Biochemist: Which surface of the target does the binder cover?

Structural biologist: A helix, a nearby strand and the loop joining them, on a thiamine-phosphate pyrophosphorylase from Alphaproteobacteria, possibly just one domain of it. The binder is a nanobody. All structures and effects on binding here come from a prediction model, not from measurement.

Biochemist: These are the sequences, each numbered sequentially along its chain.

Target: MKLDPFYLIVDNADWVERLVPLGIKLIQLRMKNKNIEIINHHIKRAKNICDKFGAQLVINDYWKIAIDEKCDFIHLGQEDLCNADIPAIRKNGIKFGLSTHDEHELDISMSVSPEYIALGPIYPTILKK

Starting nanobody: EVQLVESGGGLVQPGGSLRLSCAASDYLSNIYVMGWYRQAPGKGREFVAAIYSSGRTKYADSVKGRFTISRDNSKNTVYLQMNSLRAEDTAVYYCAALDKTRGFFLYWGQGTQVTVSS

Predicted structure:
């Protein structure tokens, strides 16, 4: 599988709905410190617009919601990887990428066959409100 | 475009050996880790072995002691020596690389078939 090299990270569905119609092909929704019902609402909106335009949506962290909403791609940090049900994620056809900060985390990440590995805290582009 | 090319797959009897090669293109100018994954029919892709730029290696428990990963850095080539092959080693073997300059994406080869059968 080959990912678009231009990978945006945004913290709400308003950005997704704005940017995806403009030609963004790969976008991560990364929401922190929000009510779970709000997060679910944003995931539903983001999925709807990404499906409409053929863009790849990546859900950060919330793999249970991704399963429920039939998303097909998530991003996990090492803490999330430790707590995630990887067999369930794979059974539902969900692909994932991982963040790593050192070789120990890389060893773990390589062993679970992710779609990509981000090395260090660096993301290609992050948009926040 | 293909950045990793595997070779060396084939049909072998149980207990036999094969040596896989993976050549990385010059586009991957700063490879941090290269490795091998495999996928049997109807199963998910599983980790086999990796070698870091430092020379440090890691192996899946299922292949430890039977498989050896090595590299030739002058050619950006990684090898997997597979000894004492068993039927459960039958799979398509994929080379993978993480390039530090290109470091968001794990690059994949197209795969080479290994079949262990009497």
């Amino acid at each position: 599988m080959k990912l678009d090299p231009f990978y945006l990270i945004v913290d709400n569905a308003d950005w997704v709905e704005r940017l995806v119609p403009l030609g963004i092909k790969l976008i991560q929704l990364r929401m922190k410190n929000k009510n779970i019902e709000i997060i679910n609402h944003h995931i539903k909106r983001a999925k709807n617009i990404c499906d409409k335009f053929g863009a790849q949506l990546v859900i950060n962290d919330y793999w249970k919601i991704a399963i429920d909403e039939k998303c097909d791609f998530i991003h996990l940090g090492q803490e999330d990887l430790c707590n995630a049900d990887i067999p369930a994620i794979r059974k539902n056809g969900i692909k994932f990428g991982l963040s790593t900060h050192d070789e120990h985390e890389l060893d773990i990440s390589m062993s679970v066959s992710p779609e990509y590995i981000a090395l260090g805290p660096i993301y290609p582009t992050i948009l926040k409100k | 475009e293909v950045q990793l090319v595997e070779s060396g797959g084939g049909l072998v009897q149980p207990g036999g050996s094969l040596r896989l090669s993976c050549a990385a293109s010059d586009y991957l100018s700063n490879i941090y880790v290269m490795g091998w994954y495999r996928q049997a029919p109807g199963k998910g892709r599983e980790f086999v072995a990796a070698i870091y730029s430092s020379g440090r290696t890691k192996y899946a428990d299922s292949v430890k002691g039977r498989f050896t990963i090595s590299r030739d850095n002058s050619k950006n080539t990684v090898y997997l020596q597979m000894n004492s092959l068993r039927a459960e080693d039958t799979a398509v073997y994929y080379c993978a690389a993480l390039d530090k300059t290109r470091g968001f994406f794990l690059y994949w080869g197209q795969g080479t078939q290994v079949t262990v059968s009497s």

Each trial is compared with the incumbent, the best design so far. What do G103I and F105P do in the nanobody's CDR3?

Structural biologist: G103 grazes the target's strand, and F105 rests against target L3, P5 and Y116. The pair is predicted to be harmful. No reliable pose emerges, so the cause is unclear.

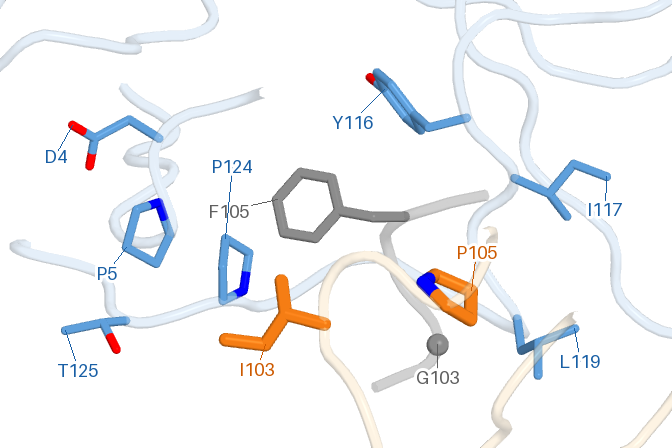
G103I and F105P near target P5, Y116, I117 and L119, with old side chains gray, new ones orange and target residues blue. In every panel, a dashed line is a polar contact in that particular model; the description keeps to bonds found in a majority of the models.

Biochemist: What about R56N in CDR2, with F105W?

Structural biologist: R56 forms salt bridges with E103 and D107 on the target's helix, while F105 lies against L3, P5 and Y116. This variant badly underperforms in silico. Its placement is uncertain, but asparagine cannot form salt bridges, and tryptophan may be too bulky.

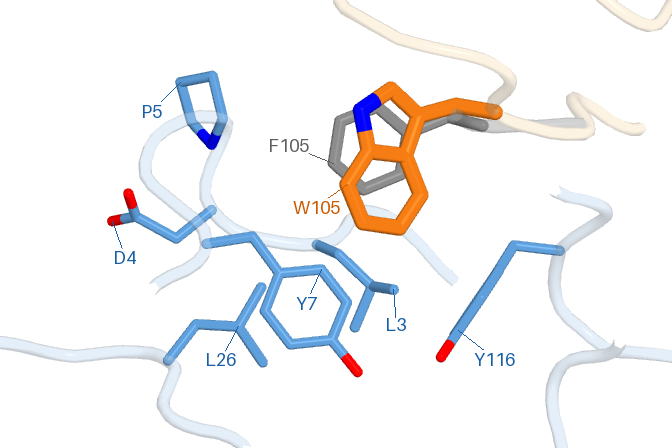
F105W beside target L3, P5, Y7 and Y116.

Biochemist: And K58N in CDR2, with F104S?

Structural biologist: K58 contacts target D107, and F104 lies against target A118, I122, Y123 and P124. The result is expected to be a stronger binder and becomes the incumbent. N58 still meets D107, while S104 makes a backbone hydrogen bond with target L119. Shedding the ring may let CDR3 approach the strand, though either replacement could be responsible.

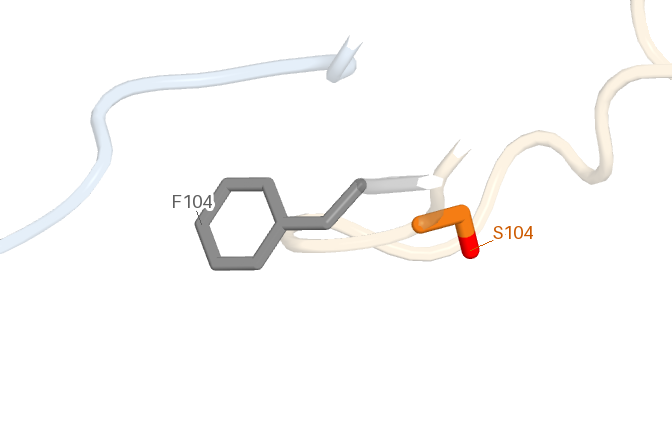
The F104S replacement in the nanobody.

Biochemist: Suppose we add S54E, R102A and F105E?

Structural biologist: S54 in CDR2 skims target E103, R102 hydrogen-bonds to target Y123, and F105 now sits among target L3, Y116, A118 and I122. The set is predicted to be very harmful and yields no dependable pose. Plausibly one glutamate is repelled by the acidic helix and the other suits its nonpolar surroundings poorly.

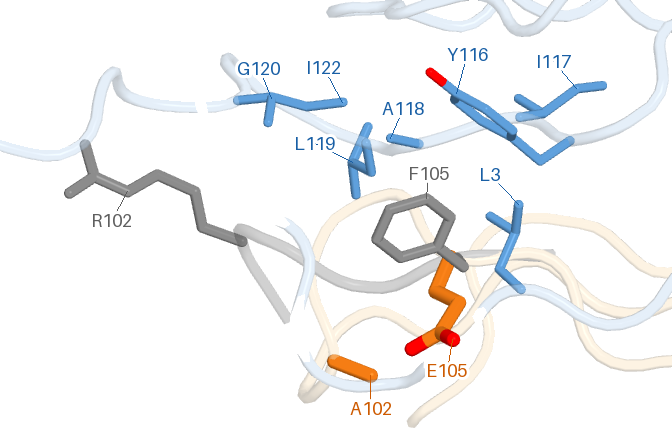
R102A and F105E near target L3, Y116, A118 and I122.

Biochemist: How do Y52H and S104K fare?

Structural biologist: Y52 in CDR2 covers target E103, L106 and D107, hydrogen-bonding to both acidic residues. S104 has its backbone bond to L119. A much weaker binder is expected. H52 keeps L106 and a bond to D107 but loses E103, and K104 trades the backbone bond for contact with target Y123. Either loss could matter.

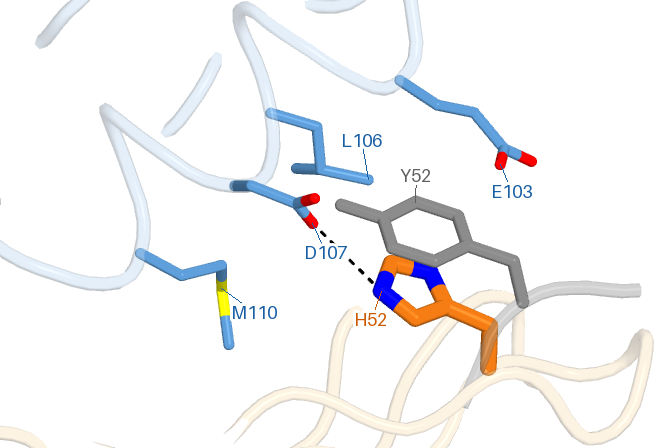
Y52H facing target E103, L106, D107 and M110.

Biochemist: What of Y32L in CDR1, with R102P and F105P?

Structural biologist: Y32 bonds to the backbone of target E103 and lies against target L106 and L119. R102 holds Y123, and F105 occupies its nonpolar patch. In silico, the combination underperforms by a wide margin. With no credible pose, I can only note that leucine lacks tyrosine's ring and hydroxyl.

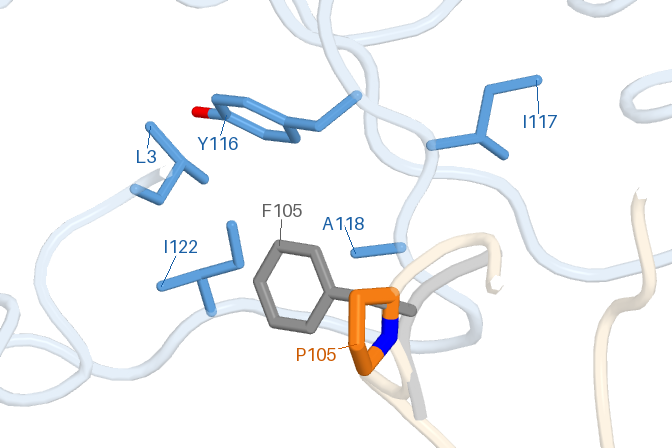
F105P near target L3, Y116, A118 and I122.

Biochemist: Then Y32W, A50D and D99T?

Structural biologist: Y32 spans helix and strand, A50 in CDR2 touches target M110, and D99 in CDR3 brushes target L119. These are predicted to be very harmful together, and the model cannot place the binder with confidence. Crowding by tryptophan, or a charge beside methionine, might explain it.

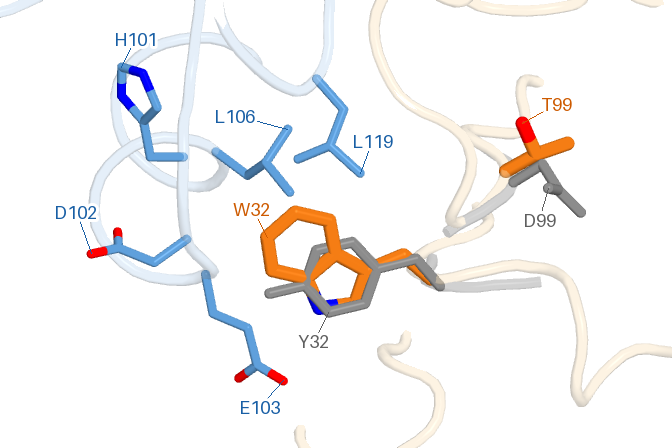
Y32W and D99T near target E103, L106 and L119.

Biochemist: What happens with F105I and L106E in CDR3?

Structural biologist: F105 contacts L3, Y116, A118 and I122. The nanobody's L106 lies against target I117 and pairs with its backbone. This design is expected to be a weaker binder. I105 makes no lasting contact and E106 only skims the strand, suggesting that the loop loses its grip.

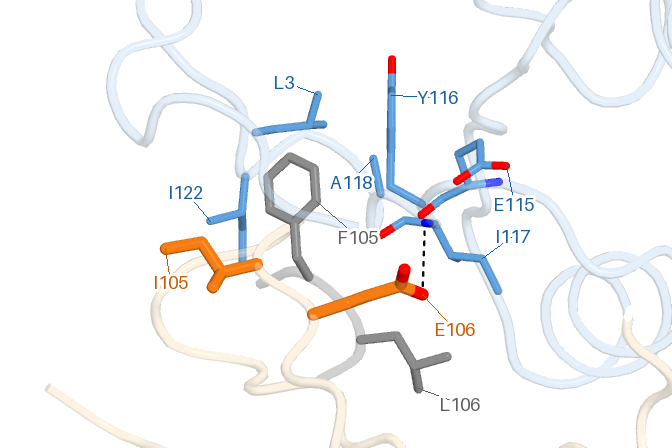
F105I and L106E beside target L3, E115, Y116 and I117.

Biochemist: And R102P, G103I and F105P together?

Structural biologist: R102 bonds to Y123, G103 pairs with the backbone of L119, and F105 sits on the same nonpolar patch. The trio outperforms the incumbent in silico and replaces it. The pose shifts: P102 takes over the bond to L119, I103 lies against Y116 and A118, and P105 touches L3. Isoleucine seems to assume part of the phenylalanine's job, while the prolines may stiffen the loop. All three replacements have appeared in losing variants, so their effect apparently depends on the surrounding sequence.

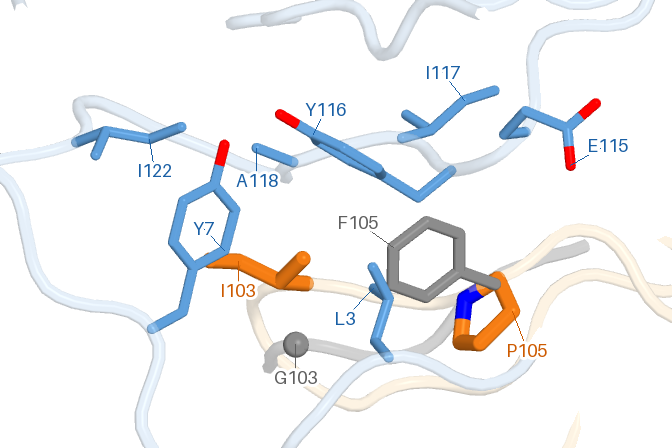
G103I and F105P near target L3, Y7, Y116 and A118.

Biochemist: From there, what about Y32K and L106A?

Structural biologist: Y32 hydrogen-bonds to E103 and contacts target L106 and L119. The nanobody's L106 now rests on target M110 and S113, pairing with the backbone of E115. The prediction is that the pair is very harmful. K32 keeps the leucine contacts but not the bond to E103, and A106 hardly reaches E115. Both sites probably lose hold.

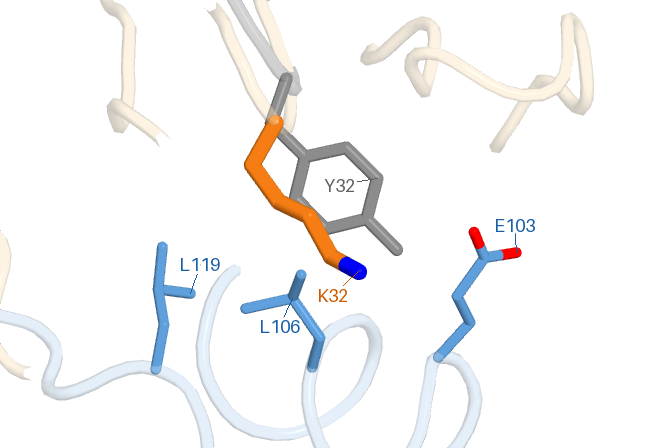
Y32K beside target E103, L106 and L119.

Biochemist: And N58I with L106D?

Structural biologist: N58 touches D107, and the nanobody's L106 sits on M110 and S113. This should be a far weaker binder, by the prediction. I58 retains its contact, but D106 merely grazes target P114 and E115. Aspartate is a poor partner for methionine and may be repelled by E115.

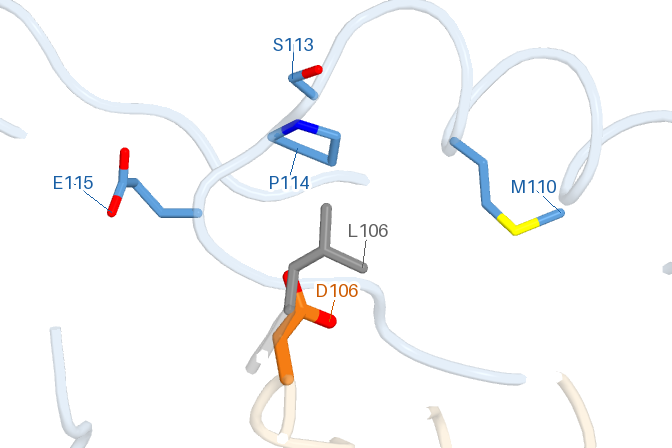
L106D near target M110, S113, P114 and E115.

Biochemist: What do V33I in CDR1 and T101I in CDR3 do?

Structural biologist: V33 contacts M110, and T101 lightly touches L119. They are predicted to be helpful, and both are carried forward. I33 reaches target L106 as well as M110, while I101 stays peripheral. The extra carbon at 33 may fill space against the helix, although that replacement is never tested alone.

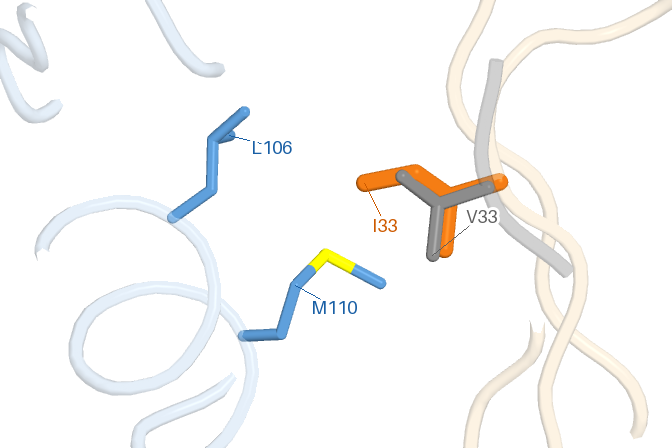
V33I against target L106 and M110.

Biochemist: How about Y32H with Y52G?

Structural biologist: Both tyrosines hydrogen-bond to E103 and contact target L106, and Y52 also bonds to D107. The variant underperforms heavily in silico. H32 keeps the leucine contacts without the hydrogen bond, and G52 has no persistent contact, which likely loosens the hold on the helix.

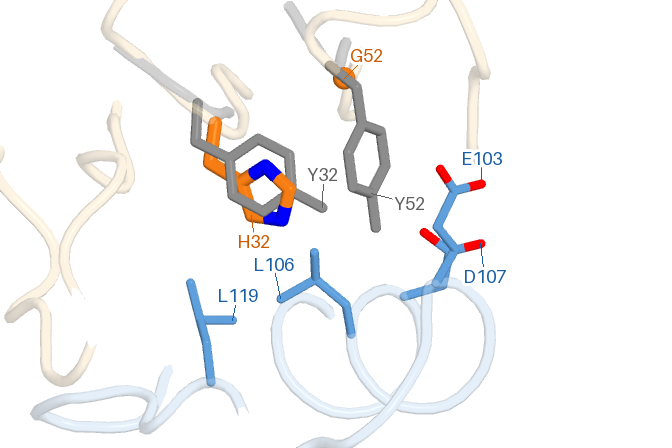
Y32H and Y52G facing target E103, L106, D107 and L119.

Biochemist: And Y52N with K100M?

Structural biologist: Y52 lies across the helix, while K100 in CDR3 just brushes L119. Expect a much weaker binder. M100 gains contact with target I126, but N52 scarcely reaches E103. A short polar side chain apparently cannot cover what the ring does.

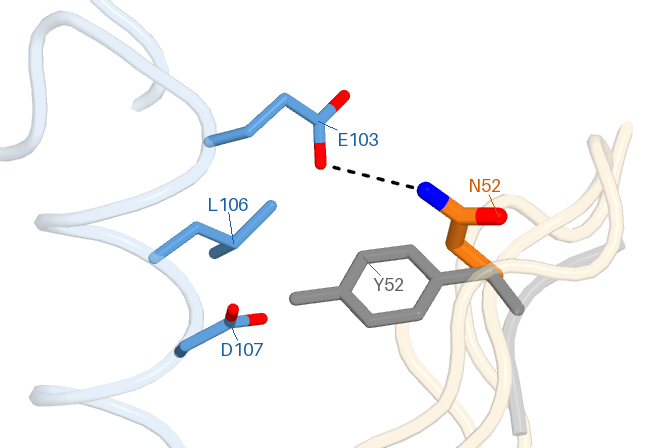
Y52N near target E103, L106 and D107.

Biochemist: What about Y32S and L106I?

Structural biologist: Y32 links E103 with the target's leucines, and the nanobody's L106 contacts M110, S113 and E115. This pairing is predicted to be very harmful. S32 makes no stable contact. I106 keeps the backbone bond but meets P114 instead of M110 and S113, so side-chain shape may matter there.

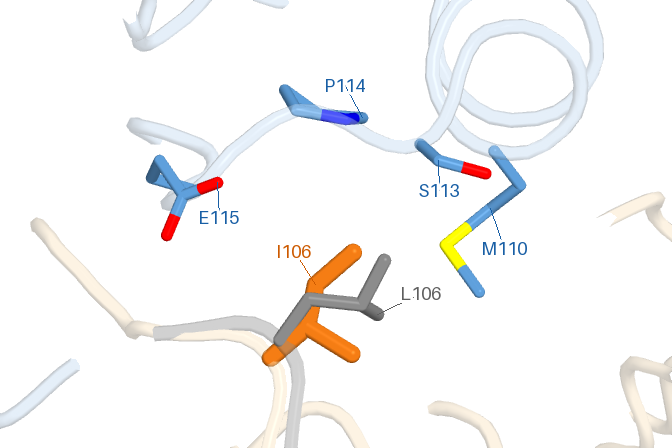
L106I beside target M110, S113, P114 and E115.

Biochemist: And L98F with D99K, both in CDR3?

Structural biologist: L98 touches target I117, and D99 is at the fringe of L119. The design underperforms in silico. F98 adds M110 and Y116, and K99 holds nothing steadily. Meanwhile Y32 loses its bond to E103 and the nanobody's L106 loses M110, so the larger ring may disturb its neighbours.

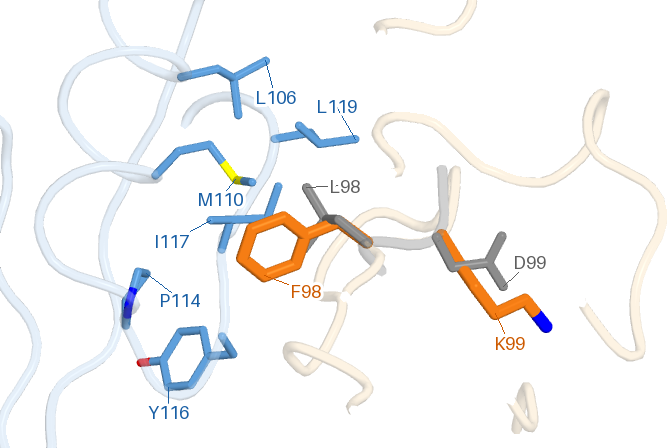
L98F and D99K near target M110, Y116, I117 and L119.

Biochemist: What does Y32K do alongside I101F?

Structural biologist: Y32 bonds to E103 while covering target L106 and L119, and I101 skims L119. A weaker binder is expected. F101 gains nothing evident, and K32 again keeps the leucines but misses E103. A positive charge does not seem to substitute for a well-placed hydroxyl.

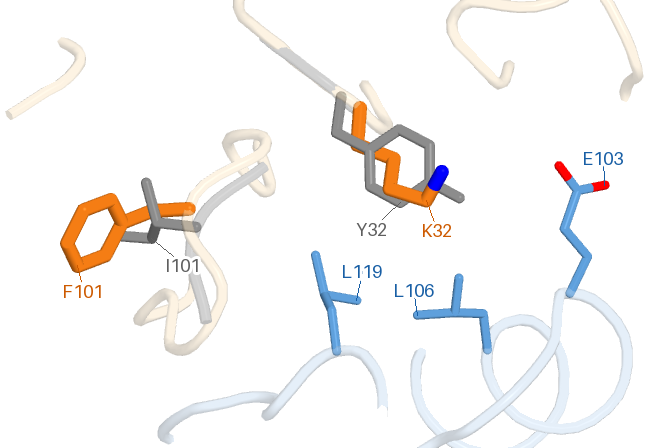
Y32K and I101F near target E103, L106 and L119.

Biochemist: And P102R with L106A?

Structural biologist: P102 pairs with the backbone of L119, and the nanobody's L106 contacts M110, S113 and E115. The combination is predicted to be very harmful. Both backbone bonds survive, and R102 adds a bond to the backbone of target P121. But A106 loses M110 and S113, and framework W108 loses S113. Lost packing, or a floppier loop, could be the cause.

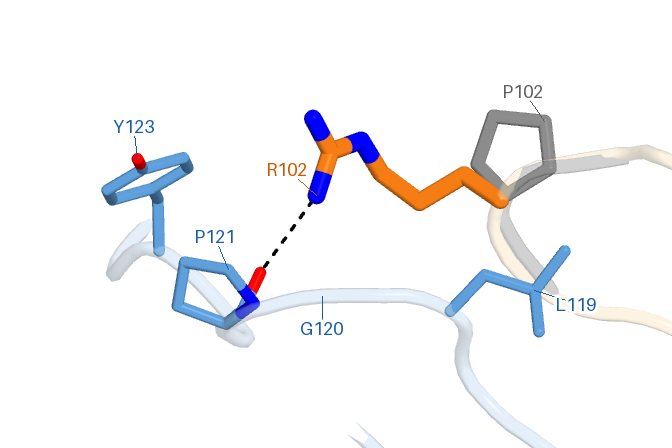
P102R beside target L119, G120, P121 and Y123.

Biochemist: Which design is best overall?

Structural biologist: The one carrying V33I, K58N, T101I, R102P, G103I, F104S and F105P. It far outperforms the starting nanobody in silico, with a confidently predicted interface.

Its sequence: EVQLVESGGGLVQPGGSLRLSCAASDYLSNIYIMGWYRQAPGKGREFVAAIYSSGRTNYADSVKGRFTISRDNSKNTVYLQMNSLRAEDTAVYYCAALDKIPISPLYWGQGTQVTVSS

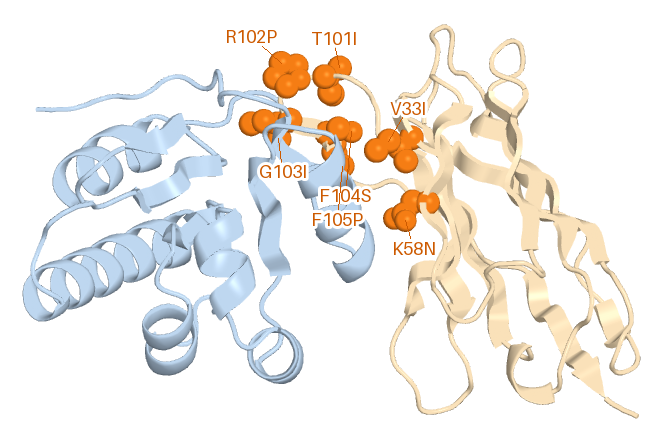
The final complex, with the target pale blue, the nanobody pale orange and side chains that differ from the start as orange spheres.

Biochemist: So what does this target want from a binder?

Structural biologist: On the helix, the predictions favor tyrosines at nanobody positions 32 and 52, combining hydrogen bonds with nonpolar contact, arginine at 56 against target E103 and D107, and isoleucine at 33 against target L106 and M110. Framework Y37 and F47 add contacts at M110 and S111.

Along the strand, they favor a CDR3 whose P102, S104 and L106 pair with the backbone of target L119, I117 and E115. Its nonpolar side chains complete the fit: L98 on I117, I103 on Y7, Y116 and A118, P105 on L3, and L106 on M110.

They disfavor replacing either tyrosine, shrinking or reshaping the nanobody's L106, and putting acidic residues against nonpolar patches or the acidic helix. Since every trial combines replacements, these preferences for individual positions remain inferences.